# Mutating a minibinder against a bacterial DUF262 domain-containing protein

The target was a bacterial DUF262 domain-containing protein.

Target sequence: MTTLSEHQDLILEEIAKARQEIKTDGYDMSVGEIISLYNTDEIKLDPEFQRLFRWKDHQKTKLIESILIGIPIPEIFVAQKDDGTWHVVDGVQRLSTIIQLVGSLKDYPELTLTSCKYIPHLEGKKWVDLPLKIQREFRKIKIKN

Starting binder: MSKKKKKVEFTFFVYDGNHLIGVIYLYEDGDDEIIYTHPDPKYREKVKRKLKKARRWRKRVKQ

Predicted complex (target, then binder):
Amino acid sequence: MTTLSEHQDLILEEIAKARQEIKTDGYDMSVGEIISLYNTDEIKLDPEFQRLFRWKDHQKTKLIESILIGIPIPEIFVAQKDDGTWHVVDGVQRLSTIIQLVGSLKDYPELTLTSCKYIPHLEGKKWVDLPLKIQREFRKIKIKN
Amino acid sequence: MSKKKKKVEFTFFVYDGNHLIGVIYLYEDGDDEIIYTHPDPKYREKVKRKLKKARRWRKRVKQ
């Protein structure tokens, strides 16, 4: 007799098998989607976050400037736990910086941009100071897995 | 089946661009497994490098 748990396991196995037989698009997620998943605890930064989030503000600003001028965000690497949540394996600094910029990073203040090299008028600015067009474009940028 | 399956603790889907090139399972007992989904040796090497990164990550989070 197949229990509910065993039935669900069979569904998972059938889905996994079918995925092997088709060409799978890796769905890029937007910055906005990643921020949303972080806010709902569906993407988790690792327990050693304090040791891993060691970038200084100028390093964080360099990443933000590179994104704004069109350099693609390097891919991230995530572990999927049994309950479907994601744990960030590679890309913690990049994702944490993005989340901090918009003011959503828990226990950290909103990022103040400093040592700006490519966009000097960003010096001293925060997310809310950026043009609304730029905020909207930033949230649409894709991050590859 | 007569034997209990190993319990998967973490699953990694490895992509190159939009193509799935492998799946990595990390089991609760410390074992791991690669399922390659692309035959090209360059993609298989990428999956192996990702496995090494996954193993190091698990050691960090369990310590």
């Amino acid at each position: 007799m197949t229990t509910l748990s065993e039935h669900q396991d069979l569904i998972l196995e059938e889905i996994a098998k079918a995925r092997q037989e088709i060409k799978t698009d890796g769905y890029d997620m937007s910055v906005g989607e990643i921020i949303s998943l972080y806010n709902t605890d569906e993407i988790k930064l690792d327990p050693e976050f304090q040791r891993l989030f060691r970038w200084k503000d100028h390093q964080k600003t360099k990443l933000i400037e590179s994104i704004l001028i069109g350099i693609p965000i390097p891919e991230i690497f995530v572990a999927q736990k049994d309950d479907g949540t994601w744990h960030v394996v590679d890309g913690v600094q990049r994702l944490s910086t993005i989340i901090q910029l918009v003011g959503s990073l828990k226990d950290y203040p909103e990022l103040t941009l400093t040592s700006c090299k490519y966009i000097p008028h960003l010096e001293g600015k925060k997310w809310v100071d950026l043009p609304l067009k730029i905020q909207r474009e930033f949230r649409k940028i894709k991050i590859k897995n | 089946m007569s034997k209990k399956k190993k319990k998967v603790e973490f699953t990694f889907f490895v992509y190159d661009g939009n193509h799935l090139i492998g799946v990595i399972y990390l089991y609760e007992d410390g074992d791991d497994e690669i399922i390659y989904t692309h035959p090209d040796p360059k993609y298989r090497e990428k999956v192996k490098r990702k496995l090494k990164k996954a193993r190091r990550w698990r050691k960090r989070v369990k310590q």

All structures and outcomes here were computed by structure prediction, and none was measured in an experiment.

## Trial 1: V to F at position 14, N to H at 18, K to D at 46, R to E at 60

These four binder mutations gave a large predicted loss against the starting design, which remained the reference. The variant could not be placed reliably on the target. In the reference, binder K46 formed a salt bridge with target E75, and binder R60 lay near target D46 and E48, so acids at both helix positions may have introduced repulsion. Binder V14 had grazed target F77, and loop residue N18 had made a backbone hydrogen bond with target G26. Neither of their replacements could be judged separately.

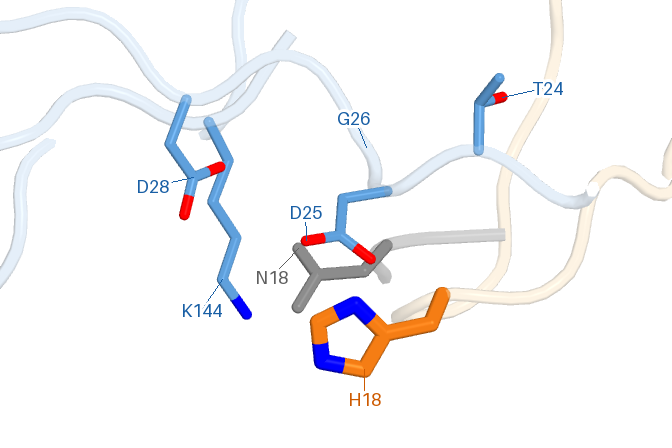
N to H at binder position 18 near target T24, D25 and G26, with the old side chain gray, the new one orange and target residues blue. The close-ups each come from a single predicted structure, whose polar contacts are dashed; a bond that most other predictions lack is treated as absent in the text.

## Trial 2: F to A at position 10, F to W at 12

This variant was expected to be a much weaker binder and was dropped. Both phenylalanines belonged to the binder's first strand: F10 rested on target A79, K81 and H87, while F12 covered target F77, V78, A79 and V89. No convincing complex emerged after mutation. Removing one ring may have left a gap, and enlarging the other may have caused crowding.

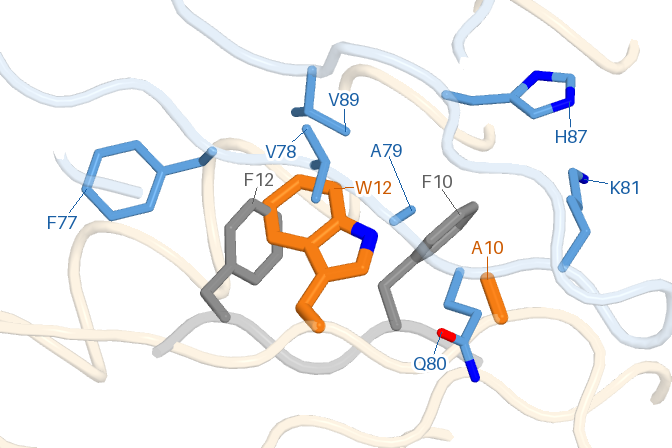
F to A at position 10 and F to W at 12, with target F77 to K81, H87 and V89.

## Trial 3: F to Y at position 12, I to V at 35

The predicted loss was again large, the binding mode was uncertain, and the reference stood. Tyrosine added a hydroxyl where binder F12 had met a nonpolar target patch, and burying such a group without a partner is costly. Binder I35, in the third strand, had no lasting target contact, though shortening it could have affected the fold.

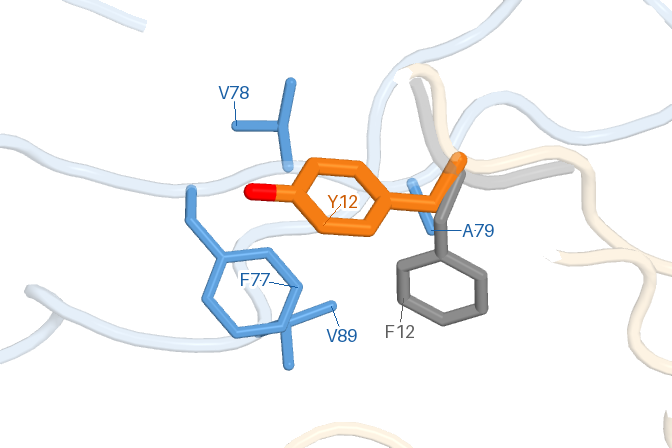
F to Y at position 12, with target F77, V78, A79 and V89.

## Trial 4: E to K at position 28, E to A at 45

The pair brought a predicted gain and became the reference. Binder loop residue E28 had made no stable contact, whereas K28 formed a salt bridge with target D82. Binder E9 also gained a backbone hydrogen bond to D82, and binder Y15 settled against target Y27. Helix position 45 stayed off the interface. The new charge pair was the likeliest explanation, although both mutations removed an acid from a binder facing several target acids.

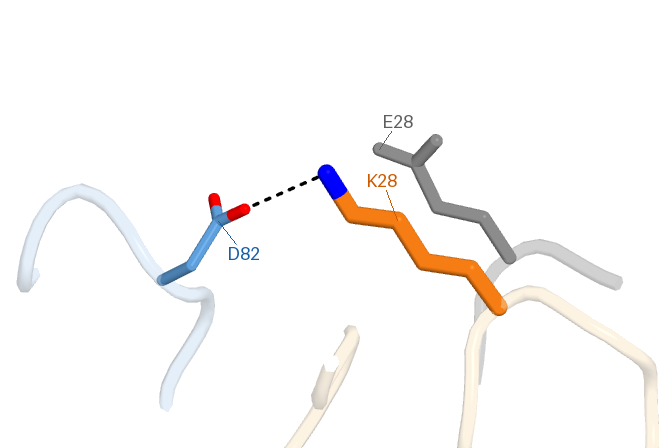
E to K at position 28, with target D82.

## Trial 5: F to Y at position 10, D to S at 32, K to Y at 50

A large predicted loss left the reference unchanged, and no dependable arrangement of the complex was found. Binder F10 had lain against target A79 and K81, while the helix's K50 had paired with target E75 and leaned on F77. Tyrosine at 50 could not keep that salt bridge. Binder D32, in the third strand, had no regular target partner. The old contacts did not single out a cause.

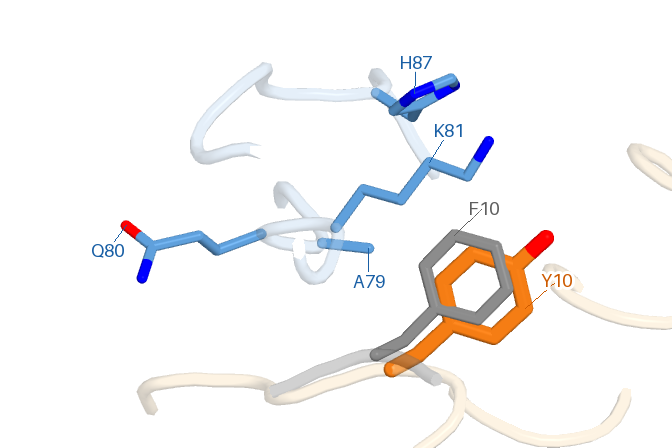
F to Y at position 10, overlaid on the reference pose, with target A79, Q80, K81 and H87.

## Trial 6: F to A at position 12, Y to W at 15, K to Y at 50

This combination was expected to be a stronger binder and was carried forward. Binder A12 kept contact with target F77 and A79 but gave up V78 and V89. Binder W15 lay over target D25 and G26, where tyrosine had covered G26 and Y27. Binder Y50 stayed against target F77 and engaged E75 through a hydrogen bond in place of the salt bridge.

Elsewhere, binder F10 reached target Q80, while binder N18 lost its bond to target G26 and binder K53 left target V89. Since Y50 had also appeared in trial 5, its effect may have depended on context. Perhaps the smaller residue at 12 made room for it around target F77.

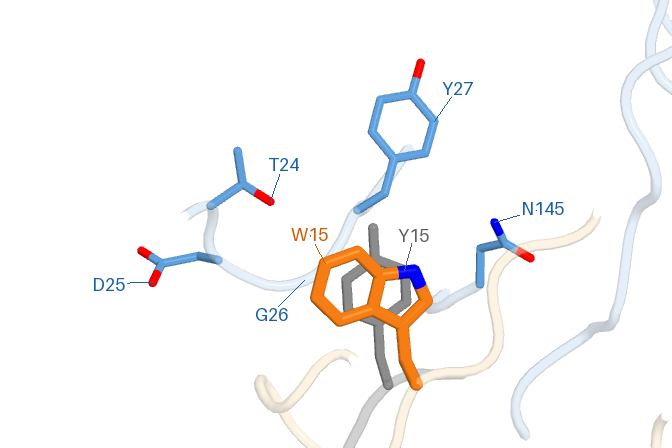
Y to W at position 15, with target T24 to Y27 and N145.

## Trial 7: E to R at position 9, F to Y at 10, Y to F at 36, Q to N at 63

The four mutations yielded a predicted gain and defined the next reference. On the first strand, binder R9 preserved the backbone hydrogen bond to target D82, added a salt bridge to it and lay along target K81. Replacing an acid beside an acid with a long basic side chain plausibly helped. Binder Y10 retained the phenylalanine's contacts with target A79, Q80, K81 and H87, so tyrosine could be accommodated there. Binder F36 remained outside the interface, and the terminal N63 only brushed target K81.

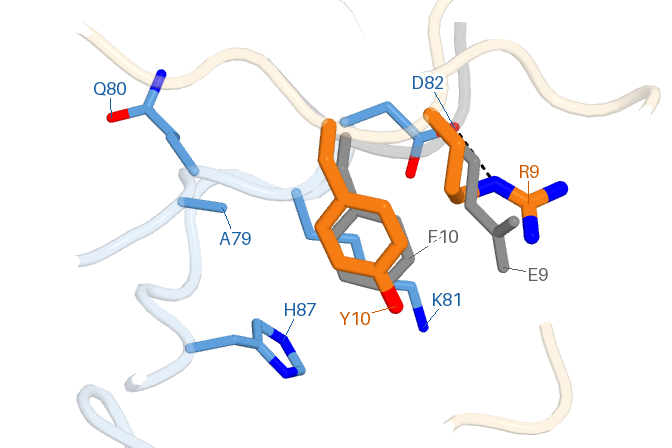
E to R at position 9 and F to Y at 10, with target A79 to D82 and H87.

## Trial 8: F to Y at position 13, P to S at 39

Predicted binding was essentially unchanged, so the reference was kept. Either ring at binder strand position 13 only skimmed target F77, and loop position 39 had no persistent contact with either residue. Binder R60 picked up target L52 without evident benefit.

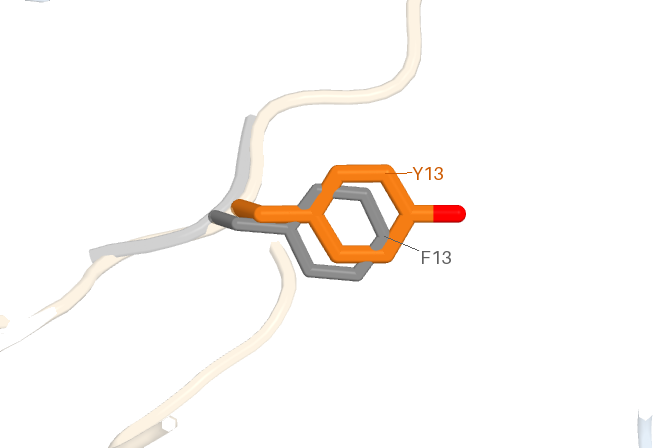
F to Y at position 13, with no target residue close enough to be drawn.

## Trial 9: V to L at position 8, A to F at 12, K to E at 46, R to E at 60

This set was expected to bind far more weakly and was discarded. Binder E46 lost the salt bridge to target E75. Binder R60 had by now been resting on target D46 and E48 and pairing with D46, whereas E60 merely grazed target E48 and F49. The binder shifted, its R9 losing the salt bridge to target D82 and its Y10 leaving target Q80.

Binder F12 regained target V78 and V89, but that did not rescue the variant, and binder position 8 stayed marginal to target D82. As in trial 1, charge reversal on the helix was a plausible cause.

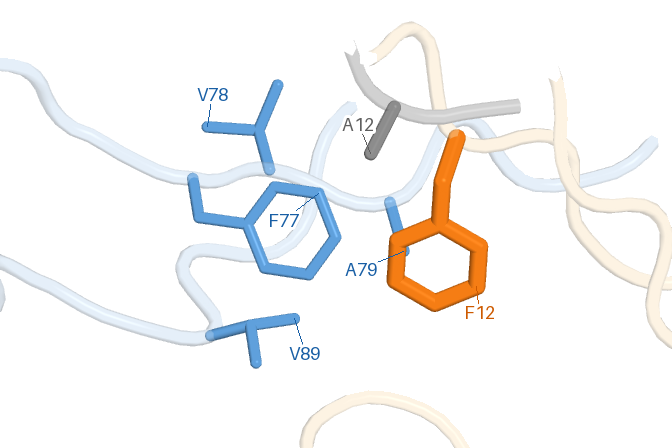
A to F at position 12, with target F77, V78, A79 and V89.

## Trial 10: R to E at position 9, D to A at 16, N to R at 18

The result was a predicted loss, and the reference held. Binder E9 kept the backbone bond to target D82 but lost the salt bridge and the contact with target K81, supporting a role for arginine's side chain. Binder A16, like the aspartate before it, had no stable partner, and R18 came only loosely against target T24 to G26. Binder R60 also slipped off target E48.

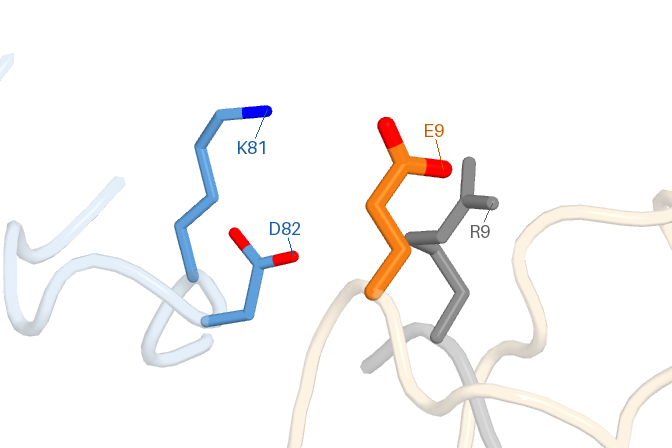
R to E at position 9, with target K81 and D82.

## Trial 11: A to D at position 12, F to L at 13, K to F at 46, R to Q at 60

These mutations produced a large predicted loss and were not retained. The binder's placement was unresolved. Aspartate put a charge where binder A12 had met the nonpolar target F77 and A79, while the two helix mutations removed the basic partners of target E75 and D46. Any of these could have mattered more than the change at the peripheral binder position 13.

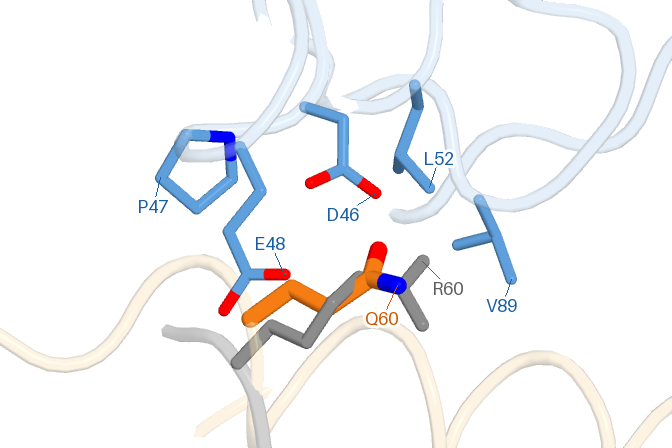
R to Q at position 60, overlaid on the reference pose, with target D46, P47, E48, L52 and V89.

## Trial 12: Y to W at position 50, A to I at 54

Enlarging these two helix residues gave what was expected to be a weaker binder, which was set aside. Binder W50 lay against target F77 and D90 but lacked tyrosine's hydrogen bond to E75. Binder I54 pressed on target F77 and V89, which alanine had only approached, and binder K53 lost its packing against target D90. Added nonpolar contact apparently failed to repay the disturbance to these polar partners.

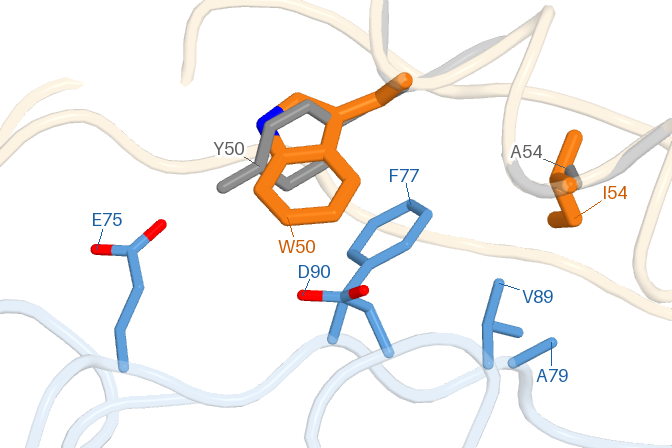
Y to W at position 50 and A to I at 54, with the old binder overlaid on the new pose beside target E75, F77, A79, V89 and D90.

## Trial 13: R to Y at position 9, Y to F at 50

The reference stayed in place after a large predicted loss. Binder Y9 preserved the contact with target K81 and the backbone bond to D82, but not the salt bridge. Binder F50 still met target F77, yet had no hydroxyl for E75. Both positions thus kept their packing and lost a bond to an acid, suggesting that shape alone was insufficient. Binder R60 also left target E48.

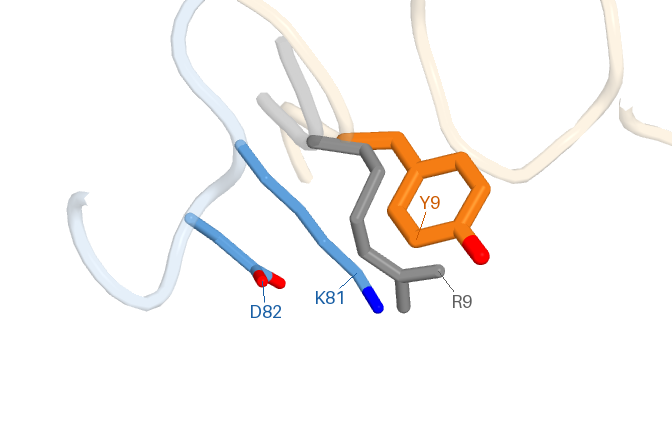
R to Y at position 9, with target K81 and D82.

## Trial 14: R to K at position 9, R to E at 60, V to I at 61

This variant was expected to be a much weaker binder and was rejected. Although still positive, binder K9 kept only the backbone bond to target D82, perhaps because lysine lacks arginine's reach and broad charged tip. Binder E60 made no sustained contact with the acidic target loop. Just beyond the helix, binder I61 skimmed target D46 and E48, whereas valine had rested on P47.

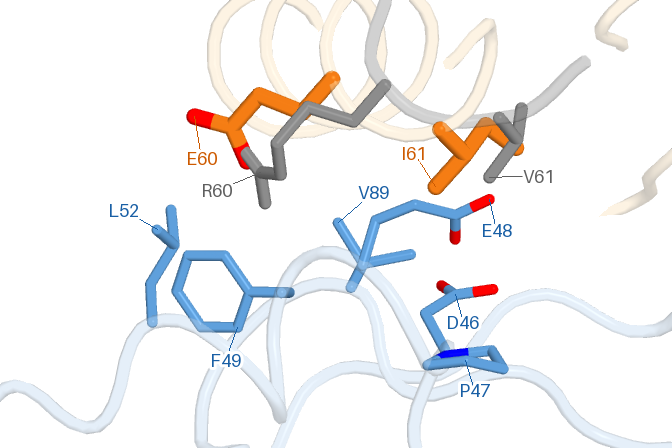
R to E at position 60 and V to I at 61, with target D46 to F49, L52 and V89.

## Trial 15: Y to H at position 10, V to I at 14, K to N at 28, N to S at 63

A large predicted loss ruled this set out, and no trustworthy complex was obtained. Histidine offered a smaller, more polar ring where binder Y10 had spanned target A79 to K81 and H87. Isoleucine added bulk where binder V14 now sat against target F77, and binder N28 could not form a salt bridge with target D82. Binder N63 had been peripheral. Their separate effects remained unknown.

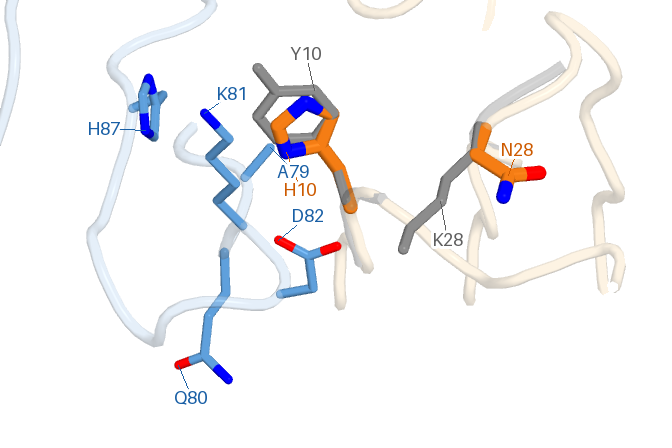
Y to H at position 10 and K to N at 28, overlaid on the reference pose, with target A79 to D82 and H87.

## Trial 16: F to H at position 13, W to F at 15, K to H at 28

Predicted binding stayed about level, and the reference was not replaced. Binder H13 remained at the fringe of target F77. Binder F15 kept target G26 but lost D25, and binder H28 exchanged the salt bridge to target D82 for a hydrogen bond. Binder N18 regained its backbone bond to target G26, and binder R60 reached target L52, possibly offsetting small losses.

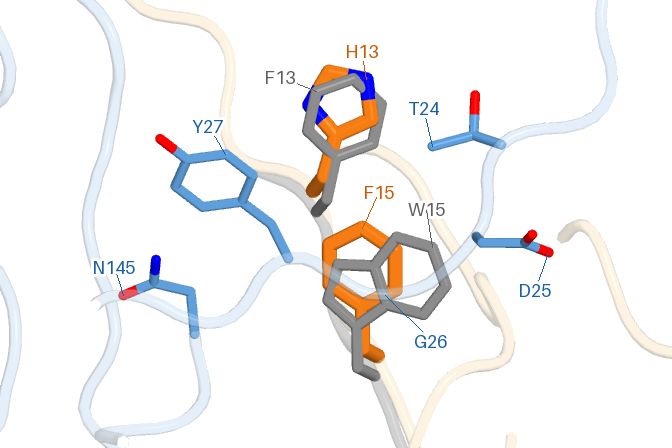
F to H at position 13 and W to F at 15, with target T24 to Y27 and N145.

## Trial 17: Y to N at position 10, V to A at 14, A to V at 54

Predicted binding fell sharply, no clear binding mode remained, and the mutations were abandoned. Asparagine removed the binder ring that had covered target A79 to K81 and H87. Binder A14 offered less surface to target F77, while V54 added bulk near target F77 and V89. Loss of the ring was a plausible contributor, echoing trial 2.

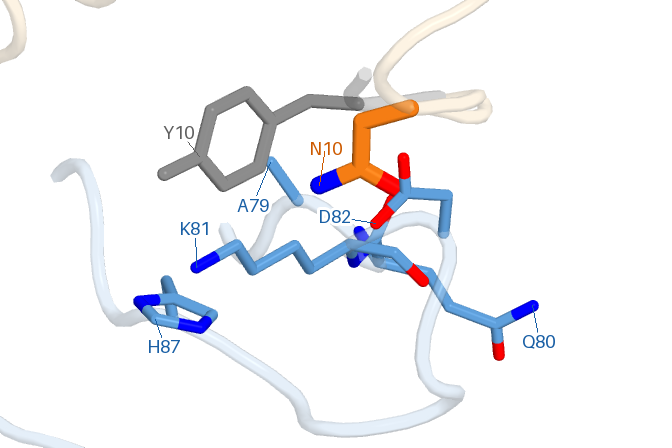
Y to N at position 10, overlaid on the reference pose, with target A79 to D82 and H87.

## Trial 18: A to L at position 12, R to D at 60

The pair led to a predicted loss and was not adopted. Binder L12 reached only the same target residues as alanine, F77 and A79, and binder Y10 lost target Q80. Binder D60 gave up target D46 and E48 and formed a salt bridge with target R51 instead. That alternative pairing may have been a poor substitute, although the leucine could also have contributed.

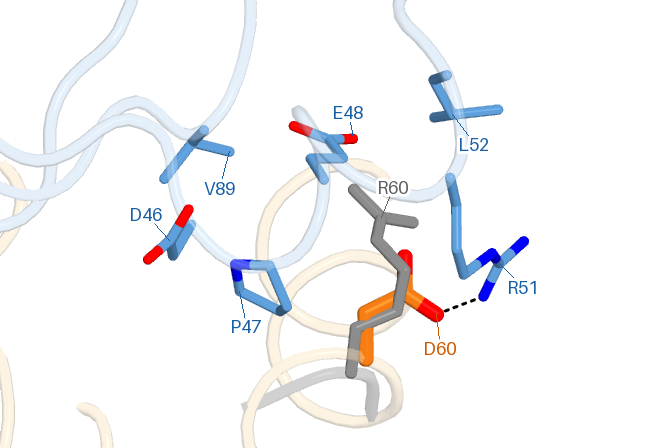
R to D at position 60, with target D46, P47, E48, R51, L52 and V89.

## The final design and what the target wants

The best design was that of trial 7, which also carried the mutations of trials 4 and 6. It had a confidently modelled interface and was expected to be a much stronger binder than the start.

Final binder: MSKKKKKVRYTAFVWDGNHLIGVIYLYKDGDDEIIFTHPDPKYRAKVKRYLKKARRWRKRVKN

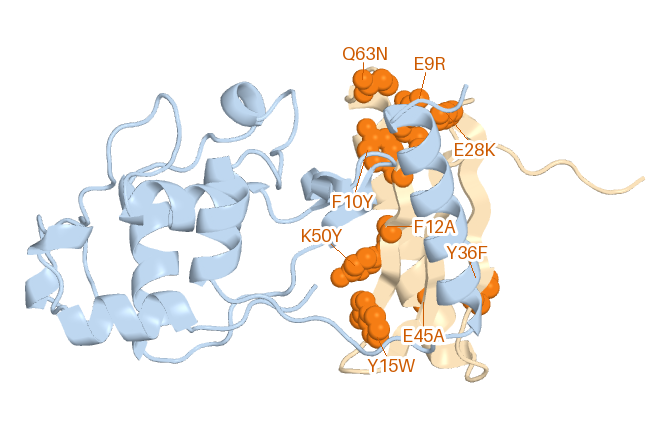
The whole final complex, with the target pale blue, the binder pale orange and side chains that differ from the start as orange spheres.

Because every trial combined mutations, the preferences at single positions were inferences. The predictions favored a binder strand running alongside the target, held by backbone hydrogen bonds from binder T11 to target Q80 and from binder R9 to target D82. Along that strand, they favored F or Y at position 10 over target A79 to K81 and H87, alanine at 12 in the final context, valine at 14 against target F77, and an aromatic ring at 15 over target G26. Binder position 13 accepted several rings.

Around this core, the predictions favored partners for the target's acids: binder R9 and K28 (or H28) for D82, binder K46 and the hydroxyl of Y50 for E75, binder K53 for D90, and binder R60 for target D46 and E48. Binder W57, which was never varied, covered target A79, H87 and V89 and hydrogen-bonded to the backbone of V88, while binder V61 rested on target P47.

The changes to avoid in the binder, as far as the predictions went, were acids at 9, 12, 46 or 60, small or more polar replacements for the ring at 10, extra bulk at 12 or 54, and replacements for Y50 that kept the packing but lost the bond to target E75.